# Fitting an antibody to a helix-turn-helix protein

The binder covers a largely helical surface where charged side chains lie beside a nonpolar patch and a short loop. That surface belongs to a helix-turn-helix domain-containing protein from Actinomycetes, and the binder is an antibody Fv. All structures and binding outcomes here are computed predictions, with no measurements behind them.

Target sequence: MSPLRYQKHLRLLSARRQLLAGDATAAQVAHTVGYTSATQFSREYRAFYGLPPVQDITRVRASTTFRDGCRSDEGAVDQAVSMSRSR

Starting design: VH: EVQLVESGGGLIQPGGSLRLSCSASEFTLSEYVITWVRQAPGKGLEWVSIIYIAGTTSYADSVKGRFSISRDDSRNTLYLQMNSLRAEDTAVYYCARYSVDDDDDDDDYDIDIWGQGTMVTVSS VL: QSALTQPPSASGSPGQSVTISCTGTRSDVRNMEDASWYQQHPGKAPKLIISEDGKRPSGVPARFSGSKSGNRASLTVSGLQTEDEADYYCSSPVKNKYEYVFGTGTKVTVL

Predicted starting complex, target first:
Amino acid sequence: MSPLRYQKHLRLLSARRQLLAGDATAAQVAHTVGYTSATQFSREYRAFYGLPPVQDITRVRASTTFRDGCRSDEGAVDQAVSMSRSR
Amino acid sequence: EVQLVESGGGLIQPGGSLRLSCSASEFTLSEYVITWVRQAPGKGLEWVSIIYIAGTTSYADSVKGRFSISRDDSRNTLYLQMNSLRAEDTAVYYCARYSVDDDDDDDDYDIDIWGQGTMVTVSS
Amino acid sequence: QSALTQPPSASGSPGQSVTISCTGTRSDVRNMEDASWYQQHPGKAPKLIISEDGKRPSGVPARFSGSKSGNRASLTVSGLQTEDEADYYCSSPVKNKYEYVFGTGTKVTVL
Repeated sequence: MSPLRYQKHLRLLSARRQLLAGDATAAQVAHTVGYTSATQFSREYRAFYGLPPVQDITRVRASTTFRDGCRSDEGAVDQAVSMSRSR
Repeated sequence: EVQLVESGGGLIQPGGSLRLSCSASEFTLSEYVITWVRQAPGKGLEWVSIIYIAGTTSYADSVKGRFSISRDDSRNTLYLQMNSLRAEDTAVYYCARYSVDDDDDDDDYDIDIWGQGTMVTVSS
Repeated sequence: QSALTQPPSASGSPGQSVTISCTGTRSDVRNMEDASWYQQHPGKAPKLIISEDGKRPSGVPARFSGSKSGNRASLTVSGLQTEDEADYYCSSPVKNKYEYVFGTGTKVTVL
């Protein structure tokens, strides 16, 4: 994995954790983790997790089984996080 | 060259199983979104399955519970395990990569690399 | 039943323009802002011709252009040439799911 892509992965792990915490908008989180473009953040986020930031968080909250972001901003995430395993 | 090569297709009876492979050259599969797309003879393209960079997988309703997508990073290879095959699964199966450039201004959800496909025929 | 509907065929003479529509018919694919377009010649794998941001990949002729409005995306081939005879598919992600869909496909014939 290239150093640039590794940095992007770490940013996206941190971003998801911050979004799940519920205190910040997607645009605020994008800026905090080092993106200058919210559009670029959304596209890269989707490639990593499968949904854009707002849709991903909405889906997680609709499941009602996960709110803590028990997967951190490090390492590949096990498939959709469930009550049976956090990473 | 940057390419994907599918293999493992063939003739199988209904109810049988096959495992398709997709080998990547000159790029690392786990850094990209990878998908399986199929095309029945004389028909259009049908999305089958996808694996995202973080490992989330998804399947078309027509194959849920029967097909499983997986990735072996040590071999740089994607797999499609197909169980309980039916006649309607007869198709050419393409492995395809979504574009996620190292260049930040070109991160689109578009398939930029297609394999040449492997034929699966389900017939008694 | 298909979430993305295209006309089954379209035709034109060399030099004319052909426009192909892709219409989202389900609520989860009615916003076509992320639609992309693929060209497939007989016996070949598909090839991206219009990305979801509306750009043409390197090597795609300028006579191909995409547009979108509401639940409809369109591909226009201006200055039609014989090598443009192919099948064309739109594709879109599905809102709020991890899924993708392809359009029903359009066979373009050059007369």

Binder residues are labelled heavy or light, and all others belong to the target. Numbering runs sequentially along each chain, without an antibody numbering scheme. Each step mutates the running best, initially the starting design.

## Step 1

Heavy Tyr32 and heavy Asp102 engage target Arg5, heavy Tyr52 rests against Ala47, Tyr49 and Gly50, and heavy Asp107 pairs with Lys8 near Glu44. Good or bad for binding: heavy Tyr32Thr, Tyr52Ile, Asp102Ala and Asp107Ser together?

Prediction: Very bad, and the starting design stays. The variant cannot be placed reliably on the target. Losing two aromatic rings and two charges may remove too much at once, but no single mutation can be blamed.

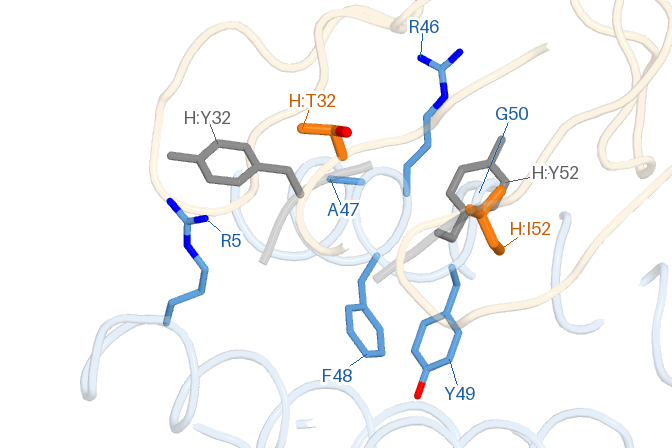
Heavy Tyr52Ile and Tyr32Thr beside target Arg5 and Arg46 through Gly50, with old side chains gray, new ones orange and target residues blue. In every panel, a dashed line is a polar contact in that particular model; the text goes by what most predictions agree on, which may be fewer bonds.

## Step 2

Heavy Asp108 forms a salt bridge with target Arg43. Does binding survive heavy Asp108Glu intact?

Prediction: Yes, essentially intact, though the mutation is not kept. The longer side chain finds no lasting partner, while light Asn96 gains a hydrogen bond to Gln55. The original bridge may contribute little, or the new bond may offset its loss.

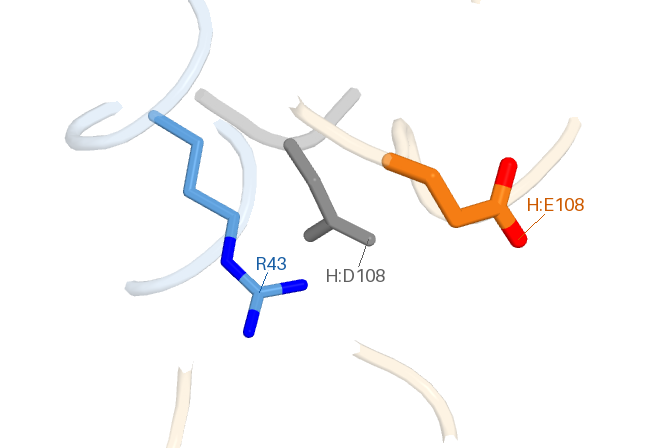
Heavy Asp108Glu with target Arg43.

## Step 3

Heavy Tyr32 hydrogen-bonds to target Arg5, and the backbone of light Asn96 to Gln55 and Arg59. Light Tyr98 lies against Gly50, Leu51 and Arg59, which light Lys97 only grazes. Does heavy Tyr32Trp with light Asn96Ile, Lys97Met and Tyr98Asp compromise binding?

Prediction: Yes, binding is compromised, and the set is dropped. The tryptophan merely brushes Arg5, the methionine skims Arg46 and Leu51, and light positions 96 and 98 disengage. New heavy-chain contacts with Ala47 and Lys8 apparently cannot make up the difference.

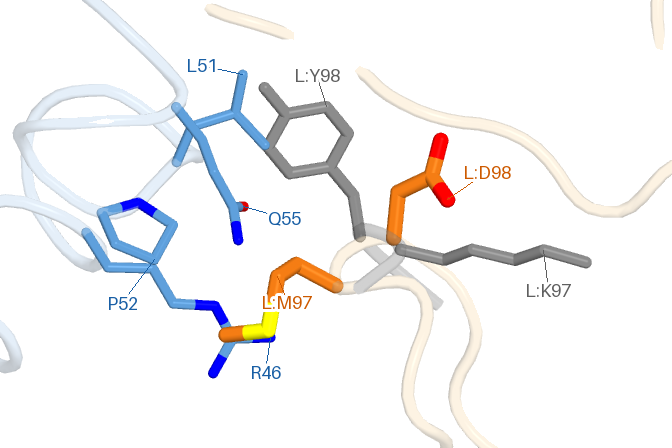
Light Tyr98Asp and Lys97Met near target Arg46, Leu51, Pro52 and Gln55, with the old binder laid onto the new pose.

## Step 4

Heavy Val33 and heavy Tyr52 both touch target Ala47, and the tyrosine also reaches Tyr49 and Gly50. Should heavy Val33Leu with Tyr52Asn be considered a downgrade from the running best?

Prediction: Yes, a severe downgrade, so neither is kept. No dependable binding arrangement emerges. Leucine might crowd Ala47, or the small, polar asparagine might fail to replace the ring's broad surface.

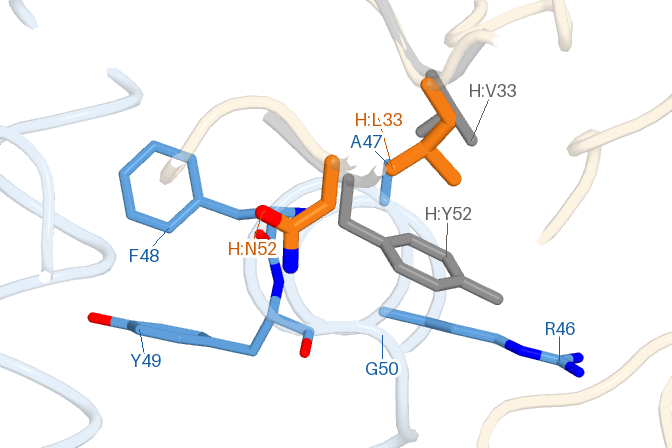
Heavy Tyr52Asn and Val33Leu beside target Arg46 through Gly50, with the variant laid onto the earlier design's pose.

## Step 5

Heavy Tyr52, in CDR-H2, spans target Ala47, Tyr49 and Gly50, where a helix gives way to a loop. How does predicted affinity change with heavy Tyr52Met alone?

Prediction: It falls sharply, and tyrosine stays. Again the complex has no trustworthy structure. Hydrophobic character alone seems insufficient here, and the flat, rigid ring probably fits the helix end better than a flexible chain does.

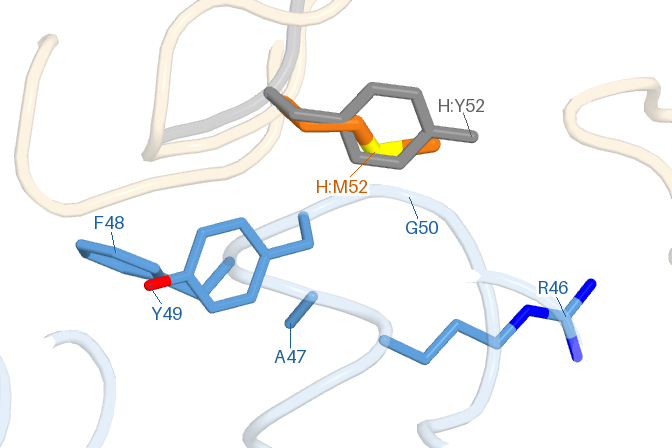
Heavy Tyr52Met with target Arg46 through Gly50.

## Step 6

Light Tyr98, in CDR-L3, leans on target Gly50, Leu51 and Arg59. Good or bad for binding: light Tyr98Leu?

Prediction: Good, and this becomes the running best. Leucine settles against Arg46 and Ala47 instead. Light Asn96 loses its backbone bond to Arg59 but meets Pro52, light Lys97 meets Leu51, and heavy Tyr109 reaches Arg43. The gain plausibly comes from this rearranged packing around the helix and loop.

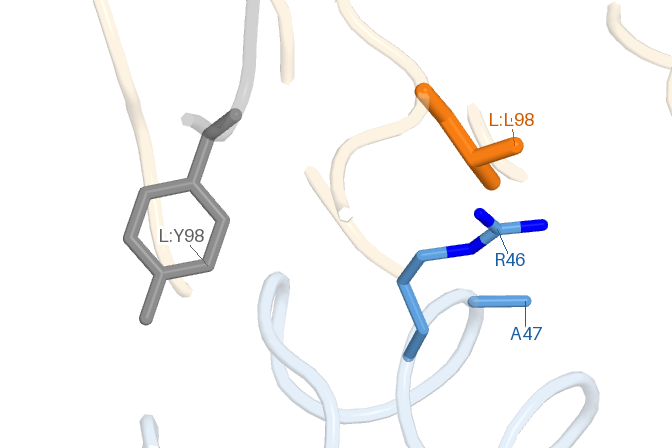
Light Tyr98Leu with target Arg46 and Ala47, the old binder laid onto the new pose.

## Step 7

Heavy Ile53 nestles against target Ala47 and Phe48 and shares a backbone hydrogen bond with Ala47. Does binding survive heavy Ile53Leu intact?

Prediction: No, it weakens, and isoleucine stays. Leucine keeps the same partners, so the contacts do not explain the loss. The binder does shift, hinting that the position of the side chain's branch matters.

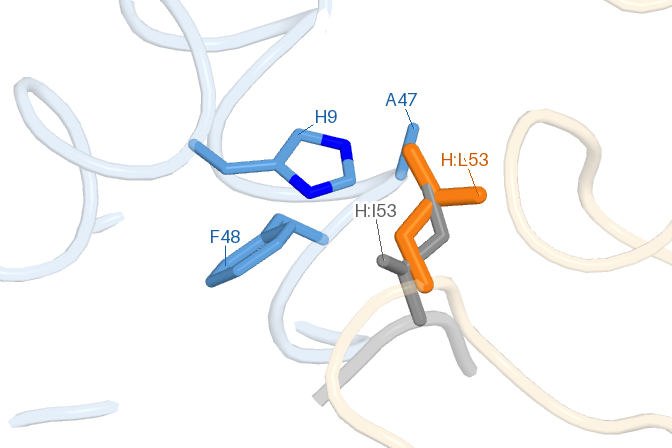
Heavy Ile53Leu with target His9, Ala47 and Phe48.

## Step 8

Heavy Ala54 touches target Phe48 and Tyr49 and bonds to the Phe48 backbone, while light Asn96 rests on Pro52. Do heavy Ala54Val and light Asn96Arg compromise binding?

Prediction: Yes, severely, and both are discarded. Valine keeps alanine's contacts, and arginine lies against Gln55 with a backbone hydrogen bond. The binder shifts: heavy Thr56 loses its bond to the Tyr49 backbone, light Lys97 leaves Leu51, and light Leu98 trades Arg46 for Gly50 and Leu51. This rearrangement may be the cost, though neither mutation is isolated.

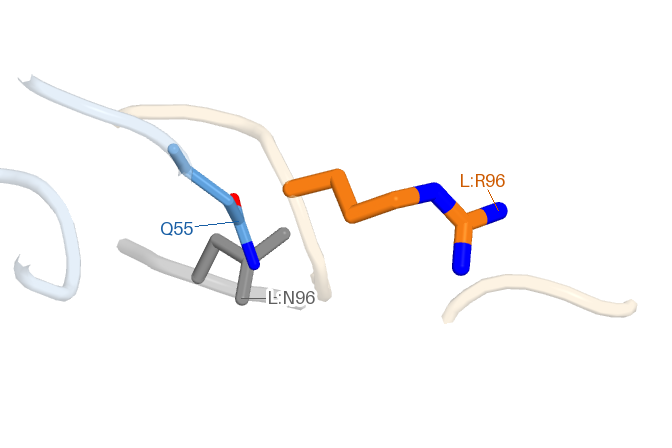
Light Asn96Arg with target Gln55, the old binder laid onto the new pose.

## Step 9

Heavy Val33 touches target Ala47, and heavy Tyr109 covers Arg43 and Ala47. Is heavy Val33Phe with Tyr109Glu a downgrade from the running best?

Prediction: Yes, a large one, and the pair is dropped. No convincing placement is found. Extra bulk and a new charge could each disrupt the fit around the small, nonpolar Ala47.

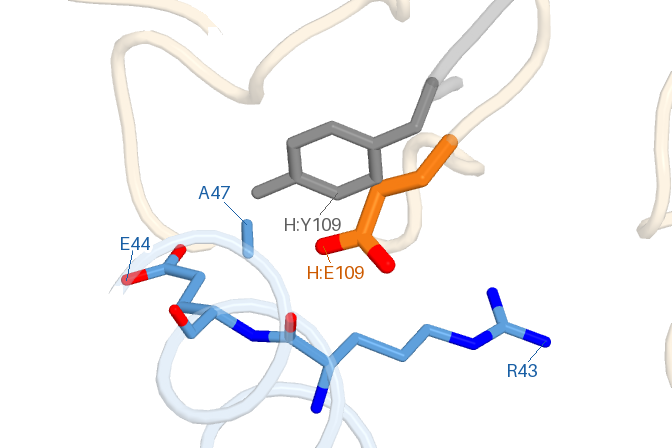
Heavy Tyr109Glu with target Arg43, Glu44 and Ala47.

## Step 10

Heavy Ala54 meets target Phe48 and Tyr49, and heavy Asp108 now has no stable partner. Heavy Tyr109 covers Arg43 and Ala47, and light Leu98 covers Arg46 and Ala47. How does predicted affinity respond to heavy Ala54Ile, Asp108Ser and Tyr109Leu with light Leu98Tyr?

Prediction: It rises, and all four enter the running best. Heavy Ile54 keeps alanine's partners, heavy Ser108 grazes Arg43, heavy Leu109 lies on Arg46 and Ala47, and light Tyr98 returns to Gly50, Leu51 and Arg59.

The binder shifts, giving up the heavy Thr56 hydrogen bond and some CDR-L3 packing. Light Asp34 now forms a salt bridge with Arg43, and light Glu52 with Arg43 and Arg46. Smaller CDR-H3 side chains may let these acids approach, but the credit belongs to the whole set.

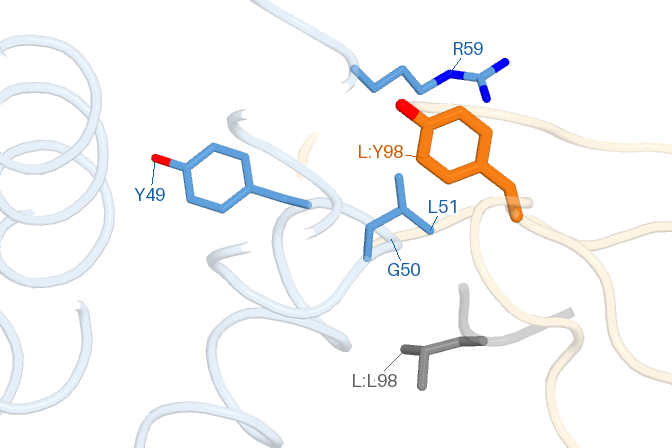
Light Leu98Tyr with target Tyr49, Gly50, Leu51 and Arg59, the old binder laid onto the new pose.

## Step 11

Light Tyr100 makes only glancing contact with target Arg46. Good or bad for binding: light Tyr100His?

Prediction: Very bad, so tyrosine stays. Histidine has no consistent contact, and the binder moves, breaking the bridge from light Asp34 to Arg43 and the backbone bond from light Asn96 to Arg59. The tyrosine may serve mainly to support neighbouring loops.

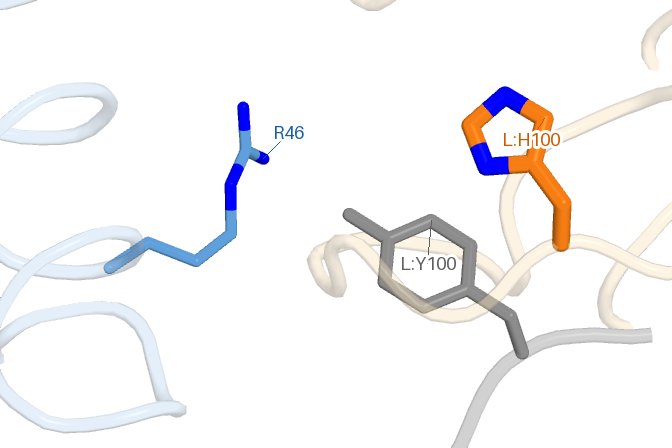
Light Tyr100His with target Arg46.

## Step 12

Heavy Glu31 pairs with target Arg5. Heavy Asp107 now touches Thr39 and Gln40 and holds Arg43 through a salt bridge and a backbone hydrogen bond. Does binding survive heavy Glu31Asp and Asp107Ser intact?

Prediction: Yes, and it improves, giving a new running best with a shifted pose. Heavy Asp31 keeps the Arg5 bridge. Heavy Ser107 loses its bridge but retains the other contacts and fits against Arg43. With light-chain acids already serving that arginine, a small neutral residue may suit better, although either mutation could be responsible.

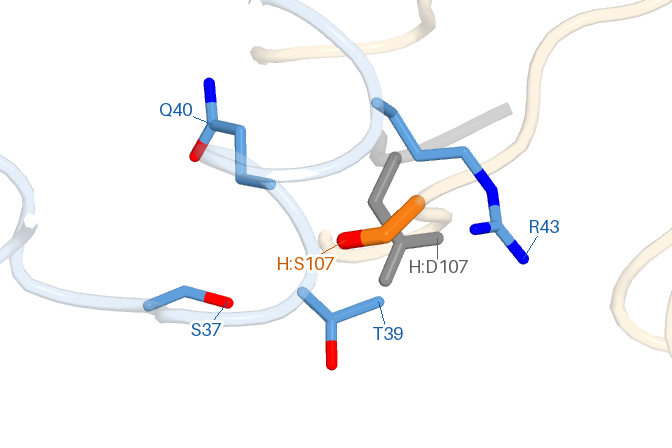
Heavy Asp107Ser with target Ser37, Thr39, Gln40 and Arg43.

## Step 13

Heavy Asp102 now pairs with target Lys8 but sits near the like charge of Glu44. Does heavy Asp102Gln compromise binding?

Prediction: No, binding is about the same, and the running best stands. Glutamine rests against Gln40. Removing an attraction and a repulsion together may roughly cancel out.

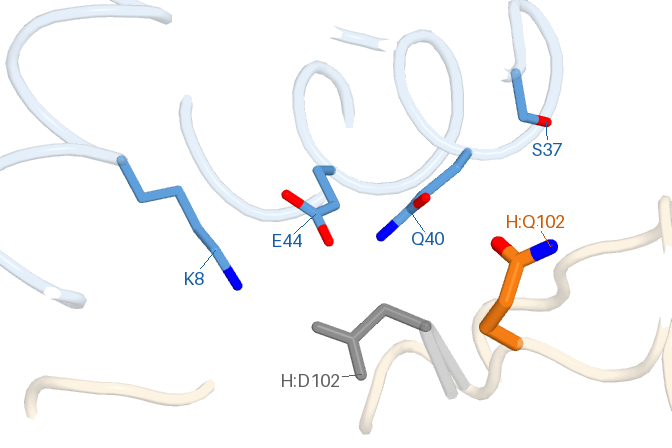
Heavy Asp102Gln with target Lys8, Ser37, Gln40 and Glu44.

## Step 14

Heavy Leu109, in CDR-H3, lies across target Arg46 and Ala47. Should heavy Leu109Glu count as a downgrade?

Prediction: Yes, a steep one, and leucine stays. Glutamate touches Arg43 and forms a salt bridge with Arg46, but abandons Ala47. Among other changes, heavy Asp102 gains a bridge to Arg5 and light Asp34 loses one to Arg46. The new acid probably competes for an arginine that is already paired, while sacrificing nonpolar contact.

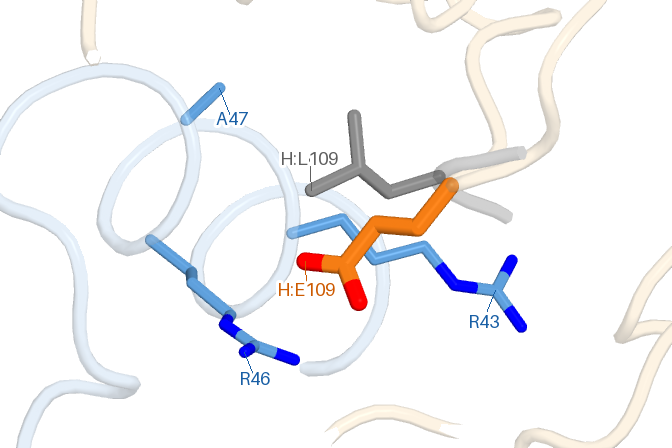
Heavy Leu109Glu with target Arg43, Arg46 and Ala47.

## Step 15

Heavy Ile53 still covers target Ala47 and Phe48 and bonds to the Ala47 backbone. What happens to predicted affinity with heavy Ile53Ser?

Prediction: It falls greatly, and the mutation is dropped. Serine keeps the backbone bond and the Phe48 contact and adds a hydrogen bond to Ala47, but no longer presses against that residue. CDR-H3 also loses some packing against Thr39 and Arg43. A polar bond appears a poor substitute for well-fitted hydrophobic bulk.

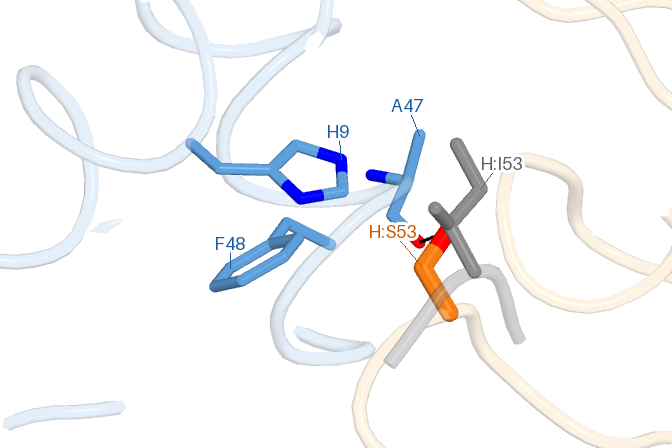
Heavy Ile53Ser with target His9, Ala47 and Phe48.

## Step 16

Heavy Asp31, in CDR-H1, lies against target Arg5 and forms a salt bridge with it. Good or bad for binding: heavy Asp31Asn?

Prediction: Neither good nor bad, and aspartate stays. Asparagine still touches Arg5 without the bridge, suggesting that this charge pair adds little.

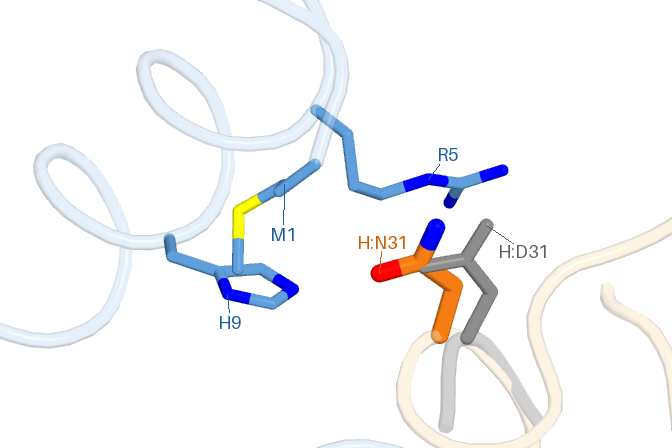
Heavy Asp31Asn with target Met1, Arg5 and His9.

## Which design is best overall?

The design from step 12 is best, and is predicted to bind far better than the start, with a confidently modelled interface. It carries heavy Glu31Asp, Ala54Ile, Asp107Ser, Asp108Ser and Tyr109Leu, and its light chain is back to the starting sequence.

Final design: VH: EVQLVESGGGLIQPGGSLRLSCSASEFTLSDYVITWVRQAPGKGLEWVSIIYIIGTTSYADSVKGRFSISRDDSRNTLYLQMNSLRAEDTAVYYCARYSVDDDDDDSSLDIDIWGQGTMVTVSS VL: QSALTQPPSASGSPGQSVTISCTGTRSDVRNMEDASWYQQHPGKAPKLIISEDGKRPSGVPARFSGSKSGNRASLTVSGLQTEDEADYYCSSPVKNKYEYVFGTGTKVTVL

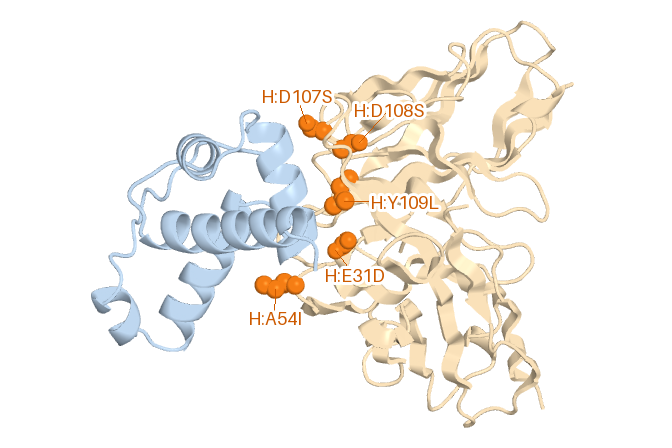
The final complex, with the target pale blue, the binder pale orange and side chains that differ from the start as orange spheres.

## What does this target want from a binder?

The predictions favor closely fitted, largely nonpolar cover over target Ala47 through Gly50. That means tyrosine at heavy 52, isoleucine at heavy 53 and a hydrophobic residue such as leucine at heavy 109, with backbone hydrogen bonds from heavy 53 and 54 to Ala47 and Phe48. Heavy Val33 and heavy Ile54 complete the patch, though neither position is tested alone. Light 98 takes leucine or tyrosine, depending on its surroundings.

Beside this patch, the favored design meets Arg43 and Arg46 with acids at light 34 and 52, and has small, neutral serines at heavy 107 and 108. Charge appears optional at heavy 31 or heavy 102.

The predictions argue against removing the ring at heavy 52, reshaping heavy 53 or making it polar, and placing an acid at heavy 109 even when it gains a salt bridge. They also favor keeping light Tyr100, despite how little of the target it touches.